A binder for the DUF2922 domain-containing protein of Rummeliibacillus must fit a site assembled from a strand, a helix and adjoining loops. Nonpolar side chains, which favor burial, lie there among polar groups, which need partners when water is displaced. The binder is a nanobody, numbered sequentially along its chain, as is the target. All structures and binding effects described here, however plausible, are computed rather than measured.

Target: MAKVLQLQFKTAGGANCSLSIDTPKDNLTTAEVYQVMNTILSNNVFEIEGSPLSEIVGARYVERNVTELKA

Starting design: QVQLQESGGGLVQAGGSLRLSCAASGTIDSVPWSGWYRQAPGKQREWVAGIDSYGKTSYADFVKGRFTISRDNAKNTVFLQMNSLKPEDTAVYYCNRIILRYGKVEIPWGKGTQVTVSS

Backbone model:
């Protein structure tokens, strides 16, 4: 099952922004994830989707599982 | 450090079309976001279009309906198809991408490609 790491930010305008990263299943720790988010935030001299990022909201893994129901 | 190279700019008549490309060199694990920006003389750089890892696109209001962002993940390339070009679209167009490589994030900018639209 592929899982996706969602990095959640707020823009300076107050809108929510998510960036999704495909990761290996056994990879990043919480500390490493927040380091990535801080790097993105501190290099944010540009606009993503029309607004600069201003703060970290959180991070989560999202995984889709399918279980078939057999008759 | 990943390097980005824009190409496809040039001189075109108003109403014409151009297709910009932004190729990334090096080993890349993922690219969660790619964007195009432009900067005209005497103006601040402004966002034009973006595309995320799911292929969801977004556009600035001033280009909506005329420009299309797309990507080819196999070639690590993002494109900007520009149709119905106007003289006010004249600018240097820059590519900027968020790239994950070896567990680290890089946010490189391209060197830019000049687009000139004559009336």
């Amino acid at each position: 099952m592929a899982k996706v790491l969602q990095l959640q930010f707020k823009t300076a305008g107050g809108a929510n922004c998510s960036l999704s990263i495909d990761t290996p299943k056994d990879n990043l720790t919480t500390a490493e994830v927040y380091q990535v988010m801080n790097t993105i935030l501190s290099n944010n001299v540009f606009e993503i989707e029309g607004s600069p990022l201003s703060e970290i909201v959180g991070a989560r893994y999202v995984e889709r599982n399918v279980t078939e129901l057999k008759a | 450090q990943v390097q980005l190279q824009e190409s496809g700019g040039g001189l075109v008549q108003a109403g014409g079309s151009l297709r910009l490309s932004c190729a990334a060199s090096g080993t890349i694990d993922s690219v969660p976001w790619s964007g195009w920006y432009r900067q005209a003389p005497g103006k601040q750089r402004e966002w034009v279009a973006g595309i995320d890892s799911y292929g969801k696109t977004s556009y600035a209001d001033f280009v909506k309906g005329r420009f299309t962002i797309s990507r080819d993940n196999a070639k690590n390339t993002v494109f900007l198809q520009m149709n119905s070009l106007k003289p006010e679209d004249t600018a240097v167009y820059y590519c900027n991408r968020i790239i994950l490589r070896y567990g680290k994030v890089e946010i490189p900018w391209g060197k830019g490609t000049q687009v000139t639209v004559s009336s």

The first trial combines S30N in CDR1 with N96A and L100Q in CDR3, and predicted binding stays put. Leu100 packs against target Ile21, whereas the polar Gln100 only grazes Ile21 and Asp22. Position 30 remains peripheral and position 96 unengaged. The starting design remains the running best.

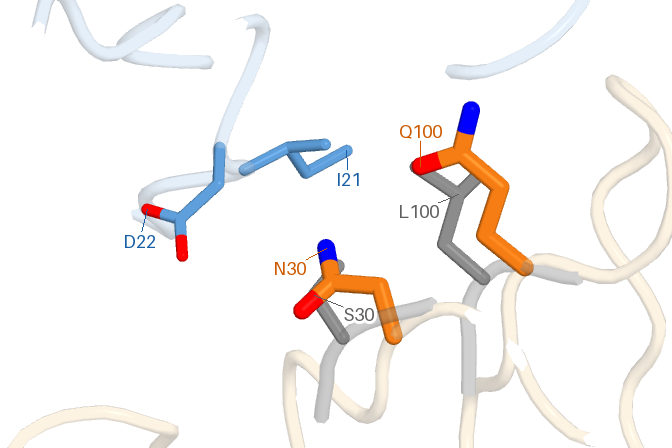
L100Q and S30N near target Ile21 and Asp22, with old side chains gray, new ones orange and target residues blue. Here and below, any dashes link polar atoms that lie close in one sampled model; the text goes by what most predictions agree on, which may be fewer bonds.

In a word, N96Y is predicted to be neutral. Asn96 has no steady partner, while the longer tyrosine packs on target Val45 and hydrogen-bonds to its backbone. The binder's Trp33 loses target Ile48, which may offset the gain, and the substitution is set aside.

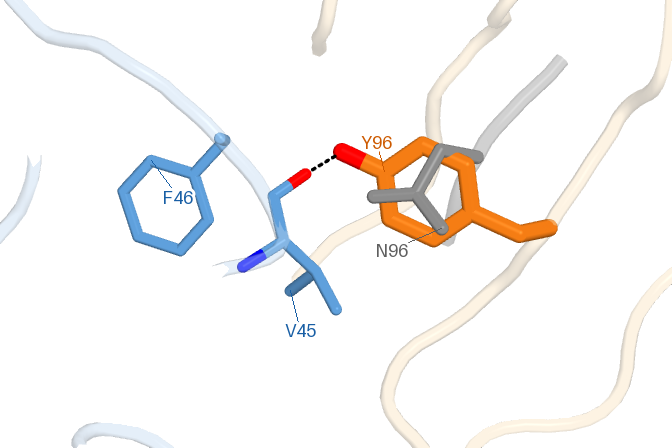
N96Y beside target Val45 and Phe46.

P32Y and W33Q in CDR1, with Y54N in CDR2, together impair predicted binding. They remove the rings that rest on target Leu19 and Ile48 (Trp33) and Ser20 (Tyr54). Lost packing is a plausible cause, but the variant cannot be placed reliably.

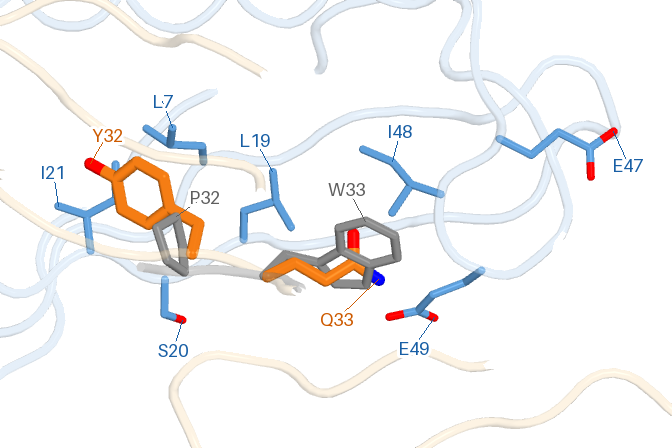
W33Q and P32Y laid onto the earlier design's pose, near target Leu19, Ser20, Ile21 and Ile48.

The variant carrying P32I and, in CDR2, K56R is expected to bind about as strongly as the running best. Ile32 packs on target Leu19 and Ile21, where proline only skims the strand, and Arg56 just reaches target Ser18. These contacts bring no clear gain, and neither substitution is retained.

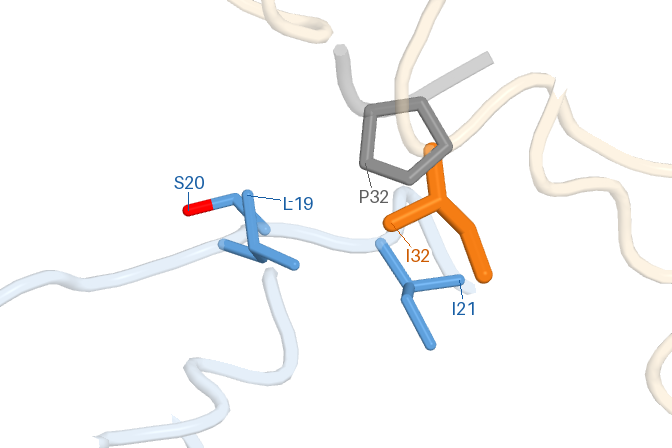
P32I against target Leu19, Ser20 and Ile21.

With S53N in CDR2, computed binding holds level. Ser53 hydrogen-bonds to the backbone of target Ser20. Asparagine could do likewise, but the pose is too uncertain to tell, and serine stays.

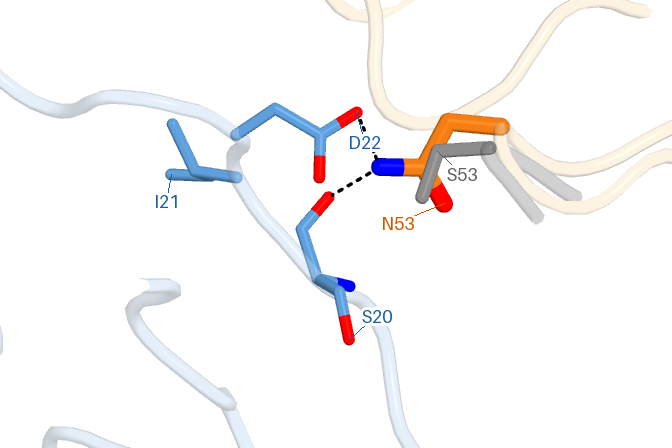
S53N near target Ser20, Ile21 and Asp22.

The prediction for I107L in CDR3 is likewise neutral. Ile107 lies against Asn43 of the target helix, and leucine preserves its size and nonpolar character. No dependable pose emerges, and the running best is unchanged.

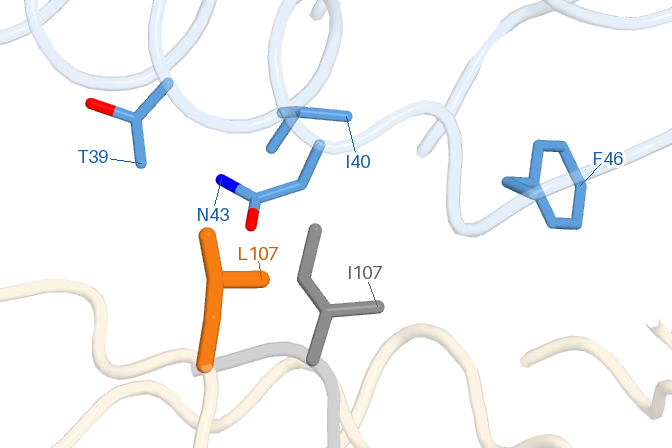
I107L near target Thr39, Ile40, Asn43 and Phe46.

K56R, N96Y and L100F together improve predicted binding and give a new running best. Phe100 keeps leucine's contact with target Ile21 and extends to Leu28, Tyr96 again engages target Val45, and Arg56 brushes target Ser18. The binder's Tyr37 and Ser58 gain hydrogen bonds to the target backbone at Asn44 and Glu47, respectively, while Ser53 loses its own. Since N96Y alone is neutral, the gain may come from the larger ring at 100 or from the combination.

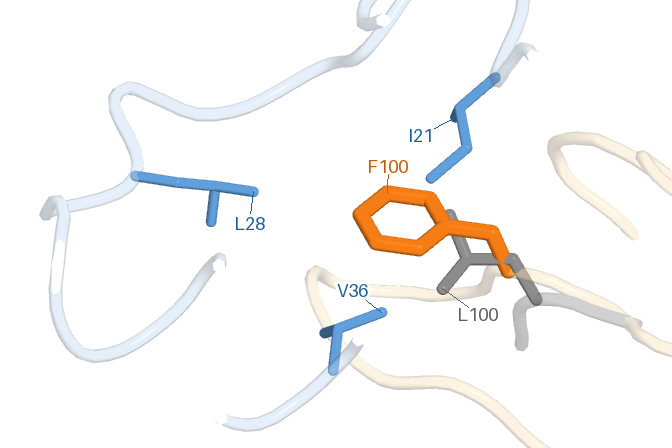
L100F among target Ile21, Leu28 and Val36.

Adding S30Y, with Y102N and G103L in CDR3, probably makes the design bind far less strongly. In the running best, Ser30 packs on target Ile21 and bonds to the Asp22 backbone, Gly103 lies close to target Leu28 and Val36, and Tyr102 has no steady partner. Bulk at either small residue could crowd the interface, although no reliable pose is available to confirm this.

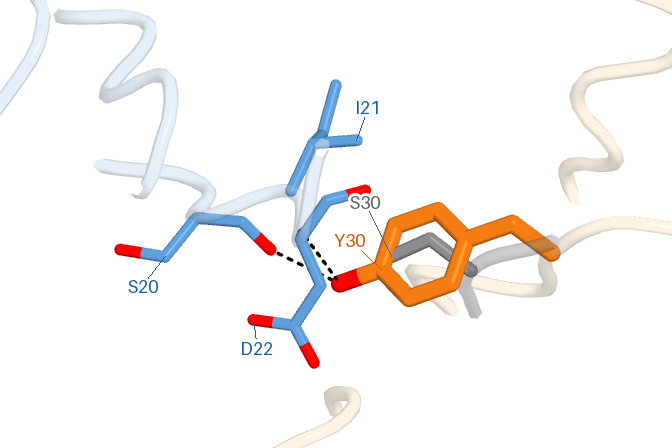
S30Y near target Ser20, Ile21 and Asp22.

With the reversions Y96N and F100L, predicted binding goes down. They withdraw the rings that meet target Val45, Ile21 and Leu28, and the pose becomes uncertain. Only K56R now differs from the start, so it appears insufficient to account for the earlier gain.

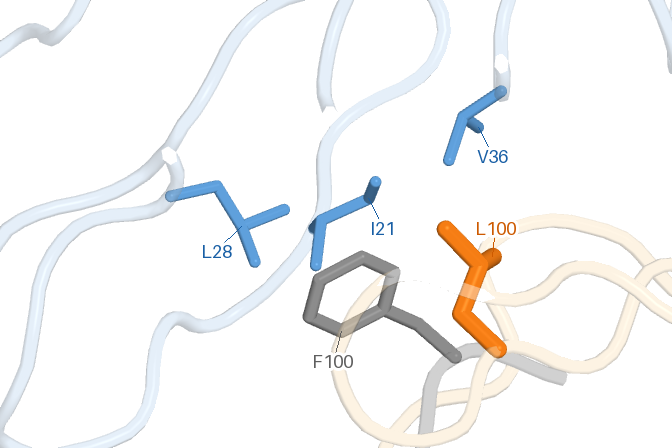
F100L near target Ile21, Leu28 and Val36.

Y54D with Y102D is, in a word, better by prediction, and this variant becomes the running best. Asp54 only brushes target Ser20, on which tyrosine packs, and neither residue at 102 holds a steady contact. The contacts do not explain the improvement, nor can it be assigned to one aspartate.

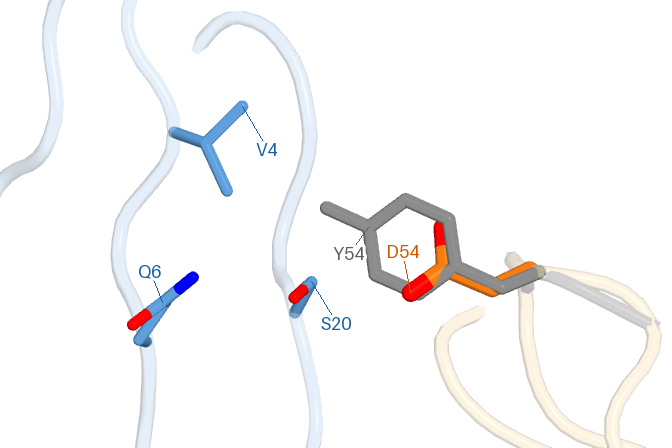
Y54D near target Val4, Gln6 and Ser20.

V105I in CDR3 merits attention because it greatly impairs predicted binding. Val105 fits against Val36, Thr39 and Ile40 of the target helix, whereas isoleucine loses Thr39. That one added methylene costs so much suggests a tightly fitted space, and valine is kept.

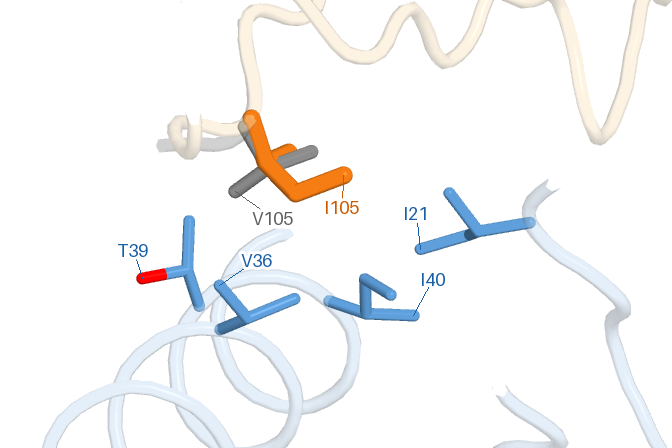
V105I among target Ile21, Val36, Thr39 and Ile40.

The variant with W33Y, Y96N and F100L is expected to bind far less strongly. Tyr33 keeps tryptophan's contacts with target Phe46 and Ile48, adding Leu19 and a bond to the Glu47 backbone. However, Asn96 scarcely reaches target Val45, Leu100 loses target Leu28, and the backbone bonds made by the binder's Tyr37 and Ser58 disappear. The two reversions are already unfavorable as a pair, so Tyr33 cannot be judged separately.

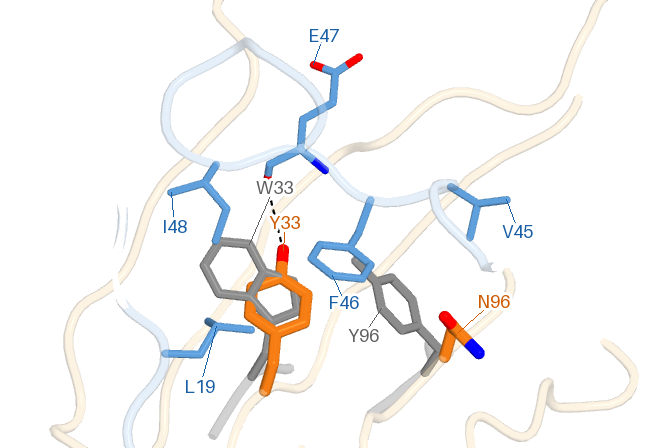
W33Y and Y96N near target Leu19, Val45, Phe46, Glu47 and Ile48.

With S58A in CDR2, computed binding drops sharply. Alanine lacks the hydroxyl and loses serine's hydrogen bond to the backbone of target Glu47. The binder's Trp33 also releases target Ile48, and Tyr37 loses its backbone bond, made to target Val45 in the running best. Ser58 therefore seems to hold the binder in register along this loop.

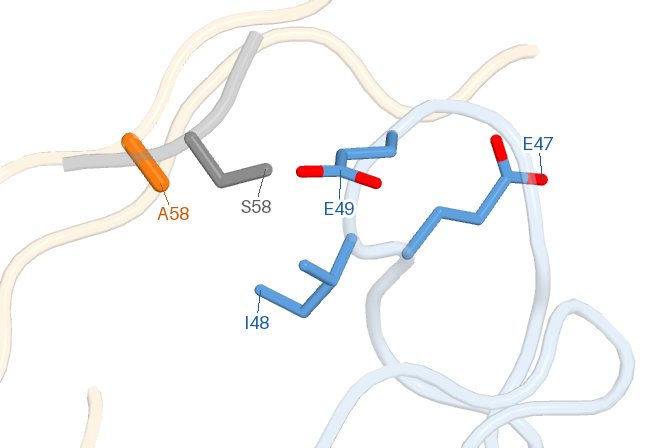
S58A beside target Glu47, Ile48 and Glu49.

S53Q, with I98V and K104L in CDR3, is predicted to be much worse. Gln53 turns a glancing contact into hydrogen bonds with the target's Ser20 backbone and Asp22. The shorter Val98 keeps target Ile40 and Val45 but loses Phe46, and Leu104 gives up lysine's slight touch on target Val36. The binder's Ser30 and Tyr37 also lose their backbone bonds, so the new bonds apparently fail to repay the combined losses.

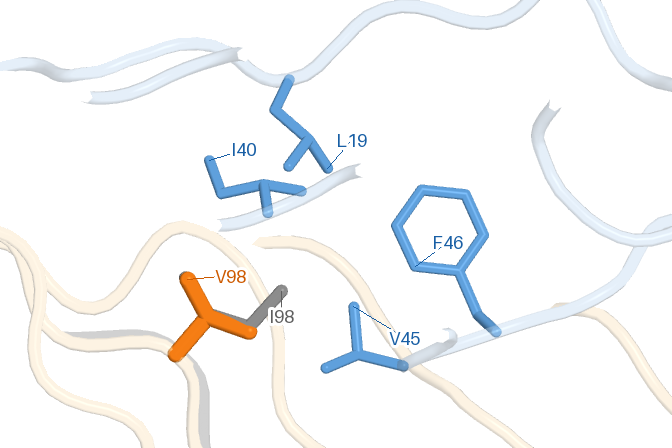
I98V among target Leu19, Ile40, Val45 and Phe46.

P32N, paired with D52I in CDR2, impairs modelled binding. Both replace marginal contacts with the target strand: Asn32 bonds to the Ser20 backbone, and Ile52 packs on target Phe46. Meanwhile the binder's Ser30 loses its bond, Trp33 loses target Ile48, and Tyr37 switches from target Val45 to Asn43. This rearrangement may outweigh the local gains.

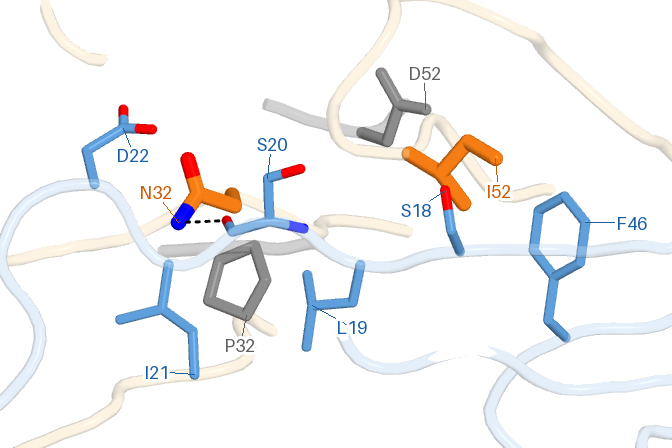
P32N and D52I near target Ser18, Leu19, Ser20 and Phe46.

The Y96F and I107Y variant probably binds far less strongly. Phe96 still packs on target Val45 but, lacking the hydroxyl, makes no bond to its backbone. Tyr107 trades isoleucine's contact with Val45 for Thr39 and Ile40 of the target helix. The pose shifts and the binder's Tyr37 and Ser58 lose their backbone bonds, for which either substitution could be responsible.

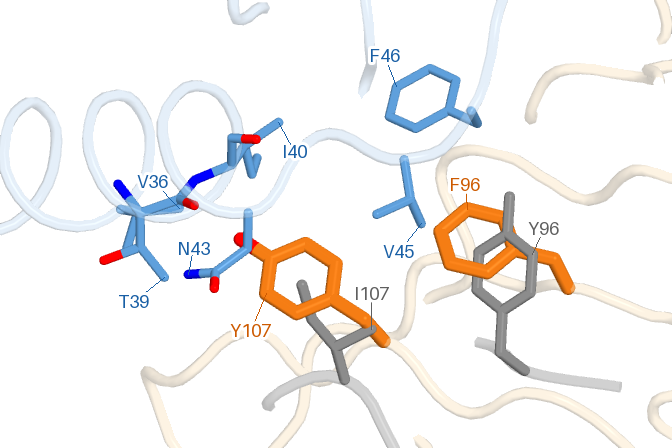
I107Y and Y96F near target Thr39, Ile40, Asn43 and Val45.

With P32I alone, predicted binding goes up, and the variant becomes the running best. Proline only skims the target strand, while the branched isoleucine packs on the nonpolar Leu19 and Ile21. The same contacts bring no clear gain alongside K56R in the starting design, so their value seems to depend on the surrounding interface.

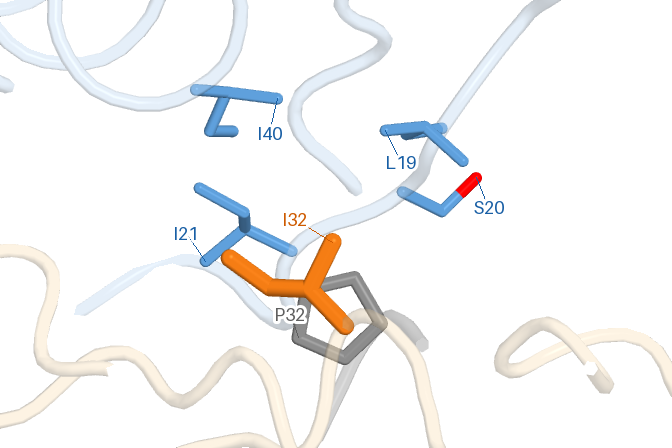
P32I among target Leu19, Ser20, Ile21 and Ile40.

W33R is, by prediction, much worse. Trp33 spans target Leu19, Phe46 and Ile48, of which arginine retains only Phe46. A flexible, charged chain is presumably a poor replacement for the broad indole on this nonpolar patch, and tryptophan stays.

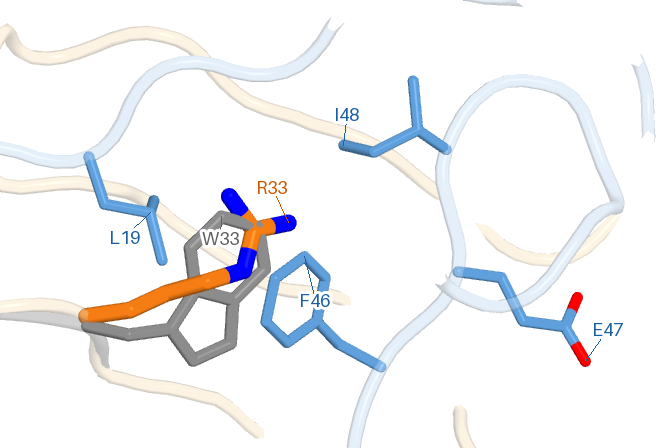
W33R near target Leu19, Phe46, Glu47 and Ile48.

The best design overall carries P32I, Y54D, K56R, N96Y, L100F and Y102D. It is predicted to bind far better than the start, with a confidently modelled interface.

Final design: QVQLQESGGGLVQAGGSLRLSCAASGTIDSVIWSGWYRQAPGKQREWVAGIDSDGRTSYADFVKGRFTISRDNAKNTVFLQMNSLKPEDTAVYYCYRIIFRDGKVEIPWGKGTQVTVSS

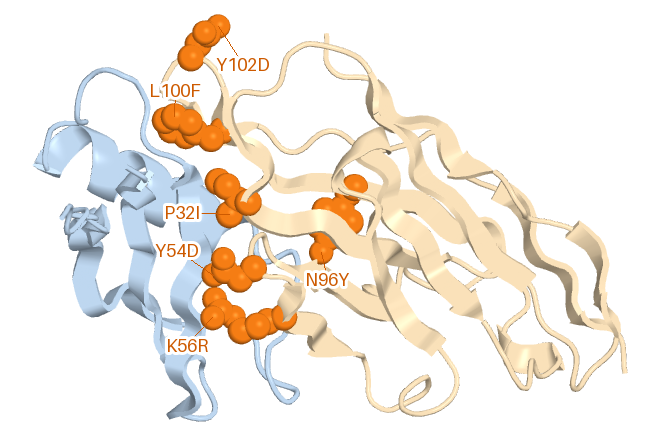
The final complex, with the target pale blue, the binder pale orange and side chains that differ from the start as orange spheres.

The predictions favor a binder that covers this target's nonpolar residues with closely fitted side chains. Ile32 and Trp33 cover target Leu19, Ile21, Phe46 and Ile48, Ile98 meets target Ile40, Val45 and Phe46, and Phe100 bridges target Ile21, Leu28 and Val36. Against the helix, position 105 favors the compact valine. Around this core, polar residues pair with the target backbone: Ser30 with Asp22, Arg56 with Ser18, Tyr37 and Tyr96 with Val45, and Ser58 with Glu47. Aspartates at 54 and 102 are favored together, for reasons that remain unclear.

The clearest changes to avoid are arginine at 33, isoleucine at 105 and removal of the hydroxyl at 58. Combined substitutions also caution against enlarging Ser30 and Gly103, shortening Ile98, or giving up the aromatic pair at 96 and 100. New contacts appear to help only when the existing packing and backbone bonds largely survive.